Engineer: The target is a molybdopterin-guanine dinucleotide biosynthesis protein from Propionibacteriaceae: MPHEDSPEKLARMHTWLDLVATEAGVEPEALAANQDALLDLISTVAHGPSRPGAPLTAFLVGVAVGRGADAADLIGRVDRLAAQTPS

The starting binder is a nanobody, numbered sequentially along its chain: QVQLQESGGGLVQAGGSLKLSCTASGLTFKYFSMGWFRQIARKKREFVASISSYGGTTNYLDSVKGRFIISRDDAKNTLYLQMNSLKPEDTAVYYCAAAALYGVSTKAERYNYWGQGTQVTVSS

Here is the predicted structure of the unmutated complex.
Amino acid sequence: MPHEDSPEKLARMHTWLDLVATEAGVEPEALAANQDALLDLISTVAHGPSRPGAPLTAFLVGVAVGRGADAADLIGRVDRLAAQTPS
Amino acid sequence: QVQLQESGGGLVQAGGSLKLSCTASGLTFKYFSMGWFRQIARKKREFVASISSYGGTTNYLDSVKGRFIISRDDAKNTLYLQMNSLKPEDTAVYYCAAAALYGVSTKAERYNYWGQGTQVTVSS
């Protein structure tokens, strides 16, 4: 396929997130377990309630998880909220 | 040229074990999460197991949990699937897949590169 990105380009998210995790002093383990659900949530928010609210939603989830919320449970609850909120 | 090559399939009796391997070339293996999928004849390709790019997180199909073990050796660019207590319903073509993700995923559409498949047949 002529326009397929190279494996190096596709790996840029990984190398970027390694740098972010190092700078923030966090282990990437929580992201590794929840990345897929977060990507789905962001897509749901962006295509439903609010496109510009999608990255901000992820930030609020991160703040709450950092305060002790269970990531999978919270992501699921916010995803259901987004699905019930028409654009 | 990314290439994923599976090996280790074959015929085994129910209750037996097999270990699948998948060697990767043309990519920086440690930056990719890896997964195993299987396809039973006339059915959709089914998620089996995945392992994150740094190897600390795994996910399994419920029906294989406790019987199958996914692992990776980044120094050898190789993904493994140890399959124990095999059942006839595990009969399928098993595919190795690589995703440009940090973490695990059960969704085939997240995976960018796929192998050719290796047949596993479990007889009664």

Where does it sit?

Analyst: On a mostly helical surface spanning target Pro7 to Asp18 and Pro28 to Asp40, with the binder's CDR3 loop making most of the contacts. Every structure and effect on binding here is computed, not measured.

Engineer: The first trial is Tyr102Phe + Arg110Tyr, in CDR3. Tyr102 nestles among target His14, Leu17, Pro28, Leu31 and Ala32 and hydrogen-bonds to Asp18; Arg110 forms salt bridges with target Asp36 and Asp40. Is this variant a stronger binder?

Analyst: No, it is predicted to be far weaker, with no reliable placement. Both edits remove partners for target carboxylates, which may explain the loss.

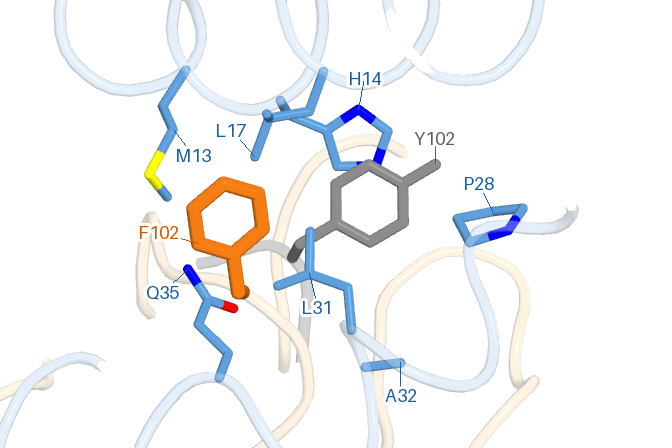
Tyr102Phe overlaid on the earlier pose near target His14 and Leu17, with the old side chain gray, the new orange and target residues blue. The close-ups each come from a single predicted structure, whose polar contacts are dashed; the text counts only contacts that most of the models share.

Engineer: In CDR1, Phe32 rests against target Pro7 and Ala11; Gly56 in CDR2 has no consistent contact. Does Phe32Met + Gly56Asn strengthen binding?

Analyst: No, predicted binding gets much weaker, and the pose is uncertain. Losing either the ring's packing or glycine's flexibility could be responsible.

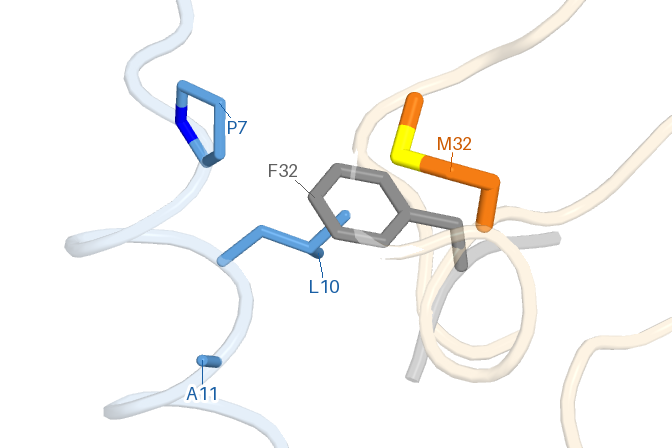
Phe32Met beside target Pro7, Leu10 and Ala11.

Engineer: Tyr54 in CDR2 touches target Pro28, Glu29 and Ala32, while Leu101 in CDR3 meets target Gln35. Is Tyr54Trp + Leu101Arg stronger or weaker than the current lead?

Analyst: Far weaker in the prediction, with no dependable pose. Both replacements are larger, so crowding is plausible.

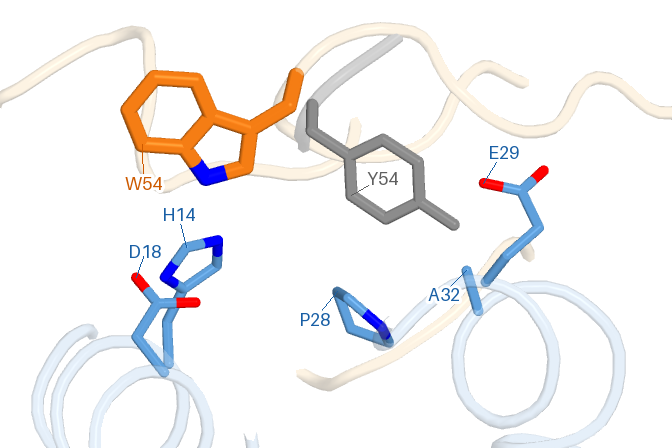
Tyr54Trp overlaid on the earlier pose near target Pro28, Glu29 and Ala32.

Engineer: Ala100 touches target Leu10, and its neighbour Leu101 lies against target Gln35. What happens to affinity with Ala100Pro + Leu101Gly?

Analyst: Predicted affinity rises, and this becomes the current lead. Pro100 keeps target Leu10 and adds a backbone hydrogen bond to Gln35, while Gly101 only grazes target Met13, His14 and Gln35. Binder Ser52 and Tyr54 gain contacts with target Ala32 and His14, respectively. A rigid proline beside a small glycine may seat the loop better, though their contributions cannot be separated.

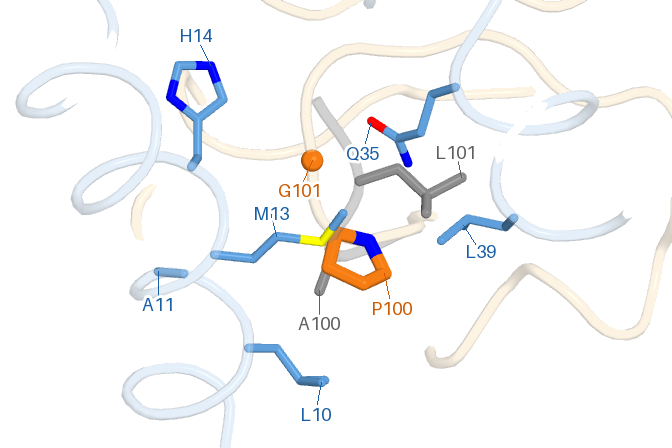
Ala100Pro + Leu101Gly near target Leu10, Met13, His14 and Gln35.

Engineer: Tyr113 in CDR3 covers target Pro7 and Leu10 and hydrogen-bonds to the backbone of Asp5. How does Tyr113Phe affect the bound state?

Analyst: The modelled bound state is stabilised, so the edit is kept. Phe113 loses the hydrogen bond but retains both nonpolar contacts. Perhaps that bond did not repay the cost of drawing the hydroxyl out of water.

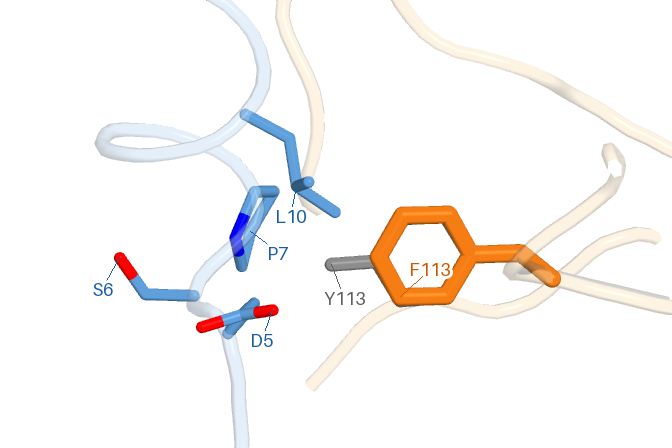
Tyr113Phe beside target Asp5, Pro7 and Leu10.

Engineer: Thr57 in CDR2 hydrogen-bonds to target Glu29 and touches Ala32 and Ala33; Tyr102 still bonds to target Asp18. Is Thr57Tyr + Tyr102Asp a stronger binder?

Analyst: No, it is computed to be far weaker, without a settled pose. Asp102 would replace ring packing with a negative charge near target Asp18, though the bulk of Tyr57 could also hurt.

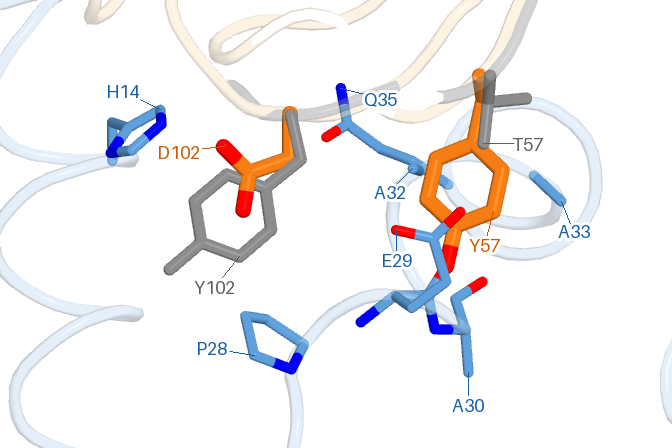
Thr57Tyr + Tyr102Asp overlaid on the earlier pose near target His14, Glu29 and Ala32.

Engineer: Gly101 just brushes target Met13, His14 and Gln35. Does Gly101Arg alone strengthen binding?

Analyst: No, predicted binding weakens sharply, and the new contacts are uncertain. Beside Pro100, the loop probably needs glycine's small size or backbone freedom.

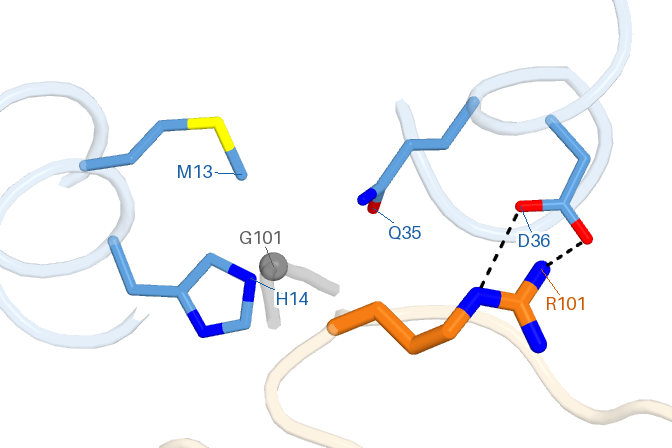
Gly101Arg near target Met13, His14 and Gln35.

Engineer: Gly101Ala + Phe113Tyr changes that same glycine and the ring on target Pro7 and Leu10. Is it stronger or weaker than the current lead?

Analyst: Much weaker by prediction, with no trustworthy placement. Tyr113 was tolerated in an earlier lead that differs only at 101, which suggests that even a methyl group there is costly.

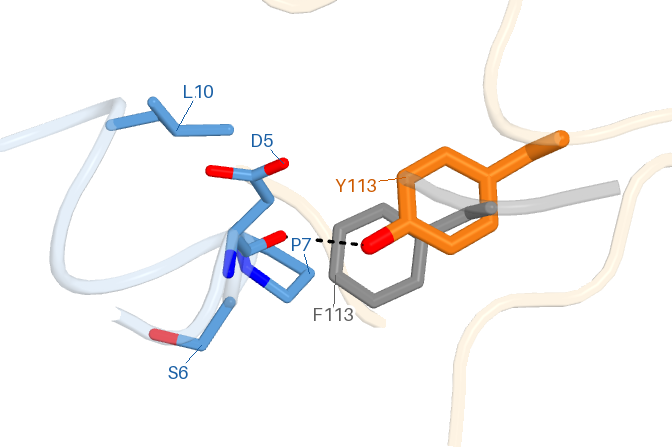
Phe113Tyr beside target Asp5, Pro7 and Leu10.

Engineer: Tyr54 now leans on target His14. What happens to affinity with Tyr54Phe?

Analyst: Predicted affinity holds about steady, and Tyr54 stays. Phe54 touches target Pro28 instead, apparently trading one packing contact for another with little need for the hydroxyl.

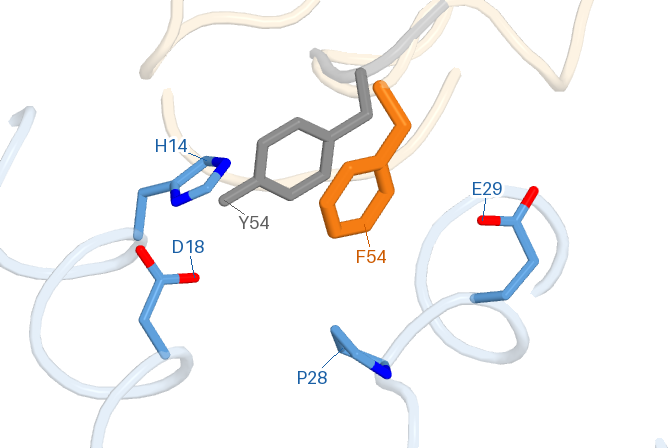
Tyr54Phe near target His14, Asp18 and Pro28.

Engineer: Phe113 lies against target Pro7 and Leu10. How would you characterise the impact of Phe113Leu on the bound state?

Analyst: The modelled bound state is essentially unaltered, so Phe113 stays. Leu113 keeps only target Leu10, suggesting that a nonpolar side chain suffices without being aromatic.

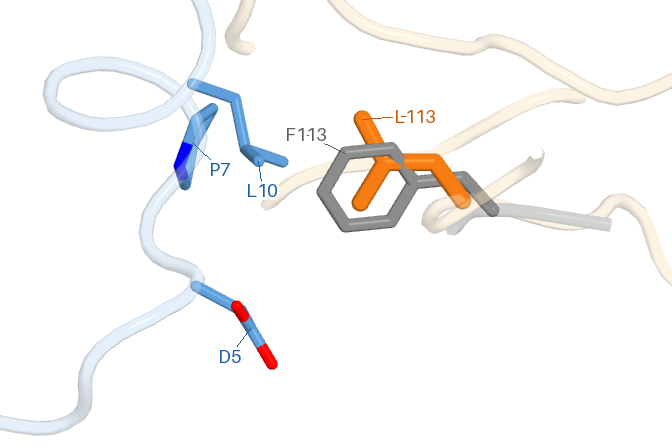
Phe113Leu beside target Pro7 and Leu10.

Engineer: Tyr102 sits among target His14, Leu17, Pro28 and Leu31 and hydrogen-bonds to Asp18. Is the Tyr102Ser variant a stronger binder?

Analyst: No, it is predicted to be far weaker and cannot be placed with confidence. Serine has a hydroxyl too, but is probably too short to fill the pocket or reach target Asp18.

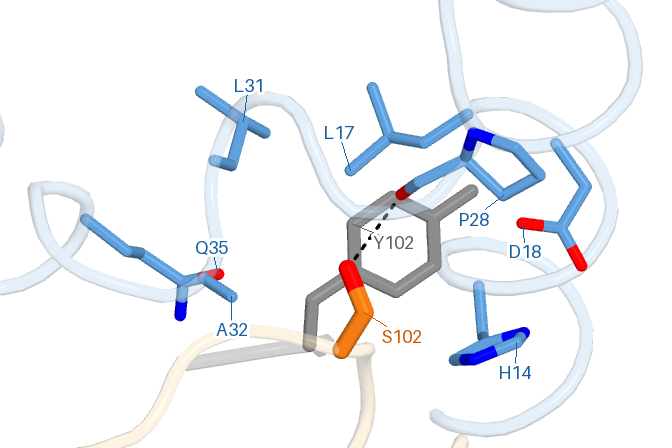
Tyr102Ser among target His14, Leu17, Asp18 and Leu31.

Engineer: The backbone of Gly103 bonds to target Gln35, while Arg110 pairs with target Asp36 and Asp40 and touches Leu39. Does Gly103Ser + Arg110Ala strengthen binding?

Analyst: No, computed binding gets far weaker, with no clear pose. Alanine cannot form salt bridges, and serine may distort the loop; either could account for it.

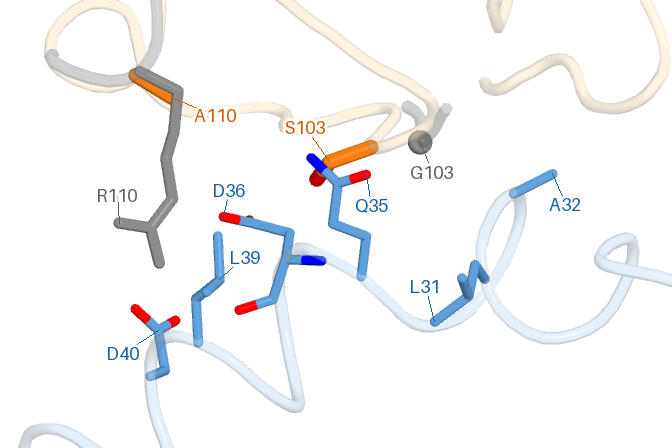
Gly103Ser + Arg110Ala overlaid on the earlier pose near target Gln35, Asp36 and Asp40.

Engineer: Arg110Tyr + Asn112Pro replaces that salt-bridging arginine and an asparagine touching target Leu10. Which describes it better, stronger or weaker?

Analyst: Weaker, by a wide predicted margin, and its placement is unresolved. Losing the positive charge is again a suspect, but proline could also strain the backbone.

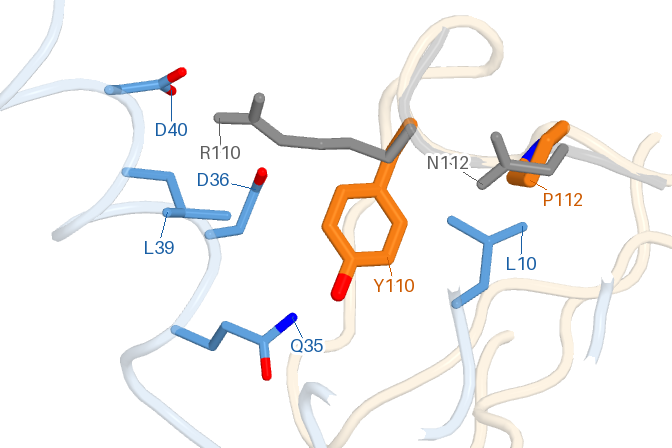
Arg110Tyr + Asn112Pro overlaid on the earlier pose near target Leu10, Asp36 and Asp40.

Engineer: Gly101 skims target His14, and Tyr102 occupies the pocket by target Leu17 and Asp18. What happens to affinity with Gly101Leu + Tyr102Leu?

Analyst: Expected affinity falls steeply, leaving no reliable pose. Leu102 lacks both ring and hydroxyl, and Leu101, although tolerated beside Ala100 at the start, may not fit beside Pro100.

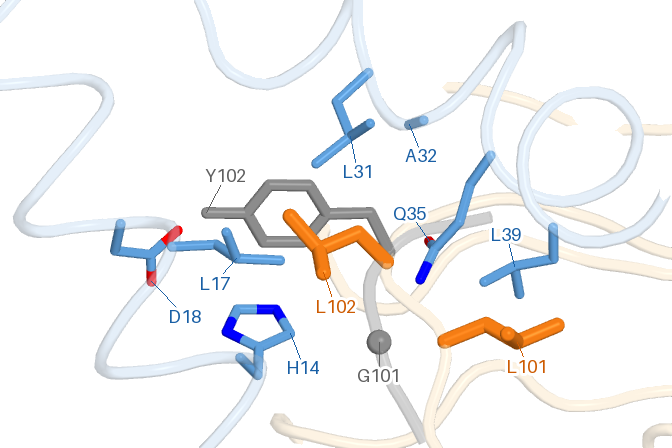
Gly101Leu + Tyr102Leu near target His14, Leu17, Asp18 and Gln35.

Engineer: Leu27 in CDR1 scarcely reaches target Pro7; Thr57 bonds to target Glu29 and rests on Ala32 and Ala33. What does Leu27Phe + Thr57Val do to the bound state?

Analyst: It is predicted to be stabilised, and both edits join the current lead. Phe27 still only grazes target Pro7, which binder Phe32 no longer touches. Val57 loses the hydrogen bond but keeps both target alanines. Valine may suit their methyl groups better, but the contacts do not clearly explain the gain, and neither edit is isolated.

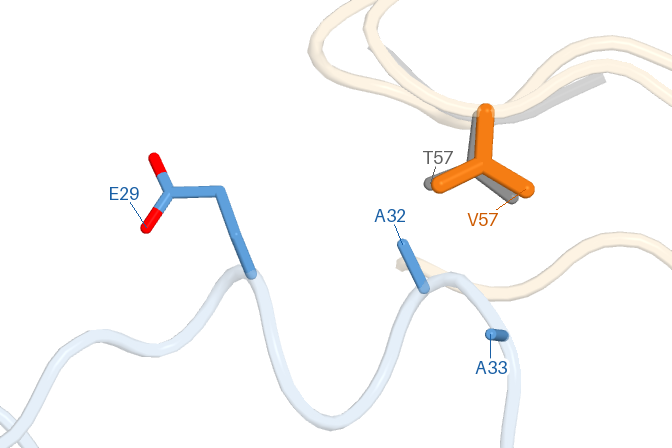
Thr57Val beside target Glu29, Ala32 and Ala33.

Engineer: In CDR3, Val104 bonds backbone to backbone with target Ala32, and Lys107 forms a salt bridge with target Asp40. Is Val104Met + Lys107Tyr a stronger binder?

Analyst: No, it is modelled as far weaker, with an uncertain pose. Tyrosine gives up the charge pair, and methionine might disturb the backbone pairing.

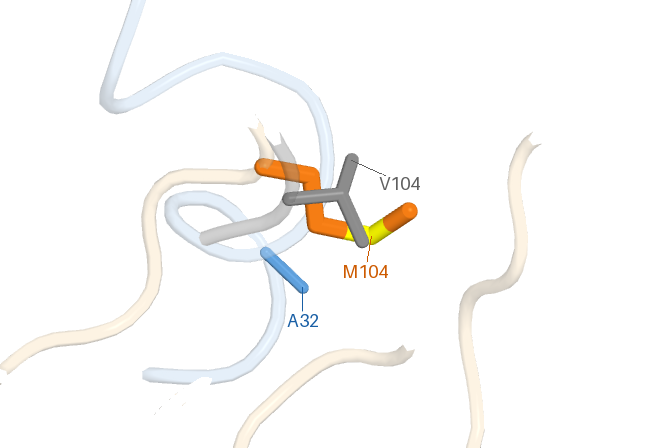
Val104Met overlaid on the earlier pose beside target Ala32.

Engineer: Which design is best overall?

Analyst: The one carrying Leu27Phe + Thr57Val + Ala100Pro + Leu101Gly + Tyr113Phe. It is predicted to bind far better than the start, with moderate confidence in its interface: QVQLQESGGGLVQAGGSLKLSCTASGFTFKYFSMGWFRQIARKKREFVASISSYGGVTNYLDSVKGRFIISRDDAKNTLYLQMNSLKPEDTAVYYCAAAPGYGVSTKAERYNFWGQGTQVTVSS

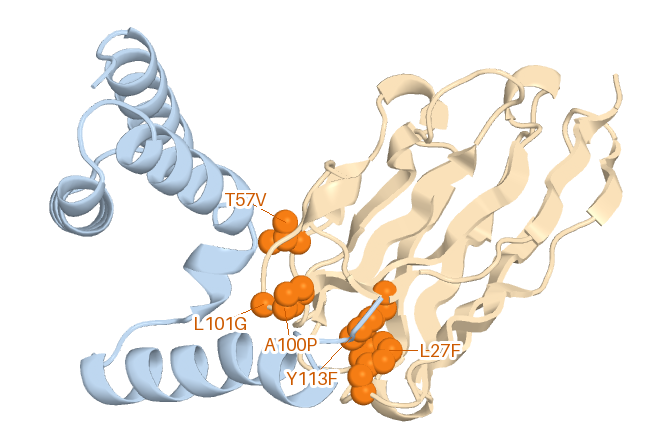
The final complex, with the target pale blue, the binder pale orange and side chains that differ from the start as orange spheres.

Engineer: What does this target want from a binder?

Analyst: The predictions favor tyrosine at binder position 102, filling the pocket by target Leu17 and Leu31 and bonding to Asp18. Around it they favor Pro100 with Gly101, in a loop whose backbone bonds to target Gln35 and Ala32. They also favor keeping positive Lys107 and Arg110 by the target's acidic Asp36 and Asp40 patch, although neither is edited alone.

Elsewhere on the binder, they favor nonpolar Phe or Leu at 113, accept Tyr or Phe at 54, and prefer Phe27 and Val57 as a pair. They argue against replacing Tyr102 or adding a side chain at 101 beside Pro100 and, on the evidence of paired edits only, against disturbing Phe32, Gly103 or the salt bridges.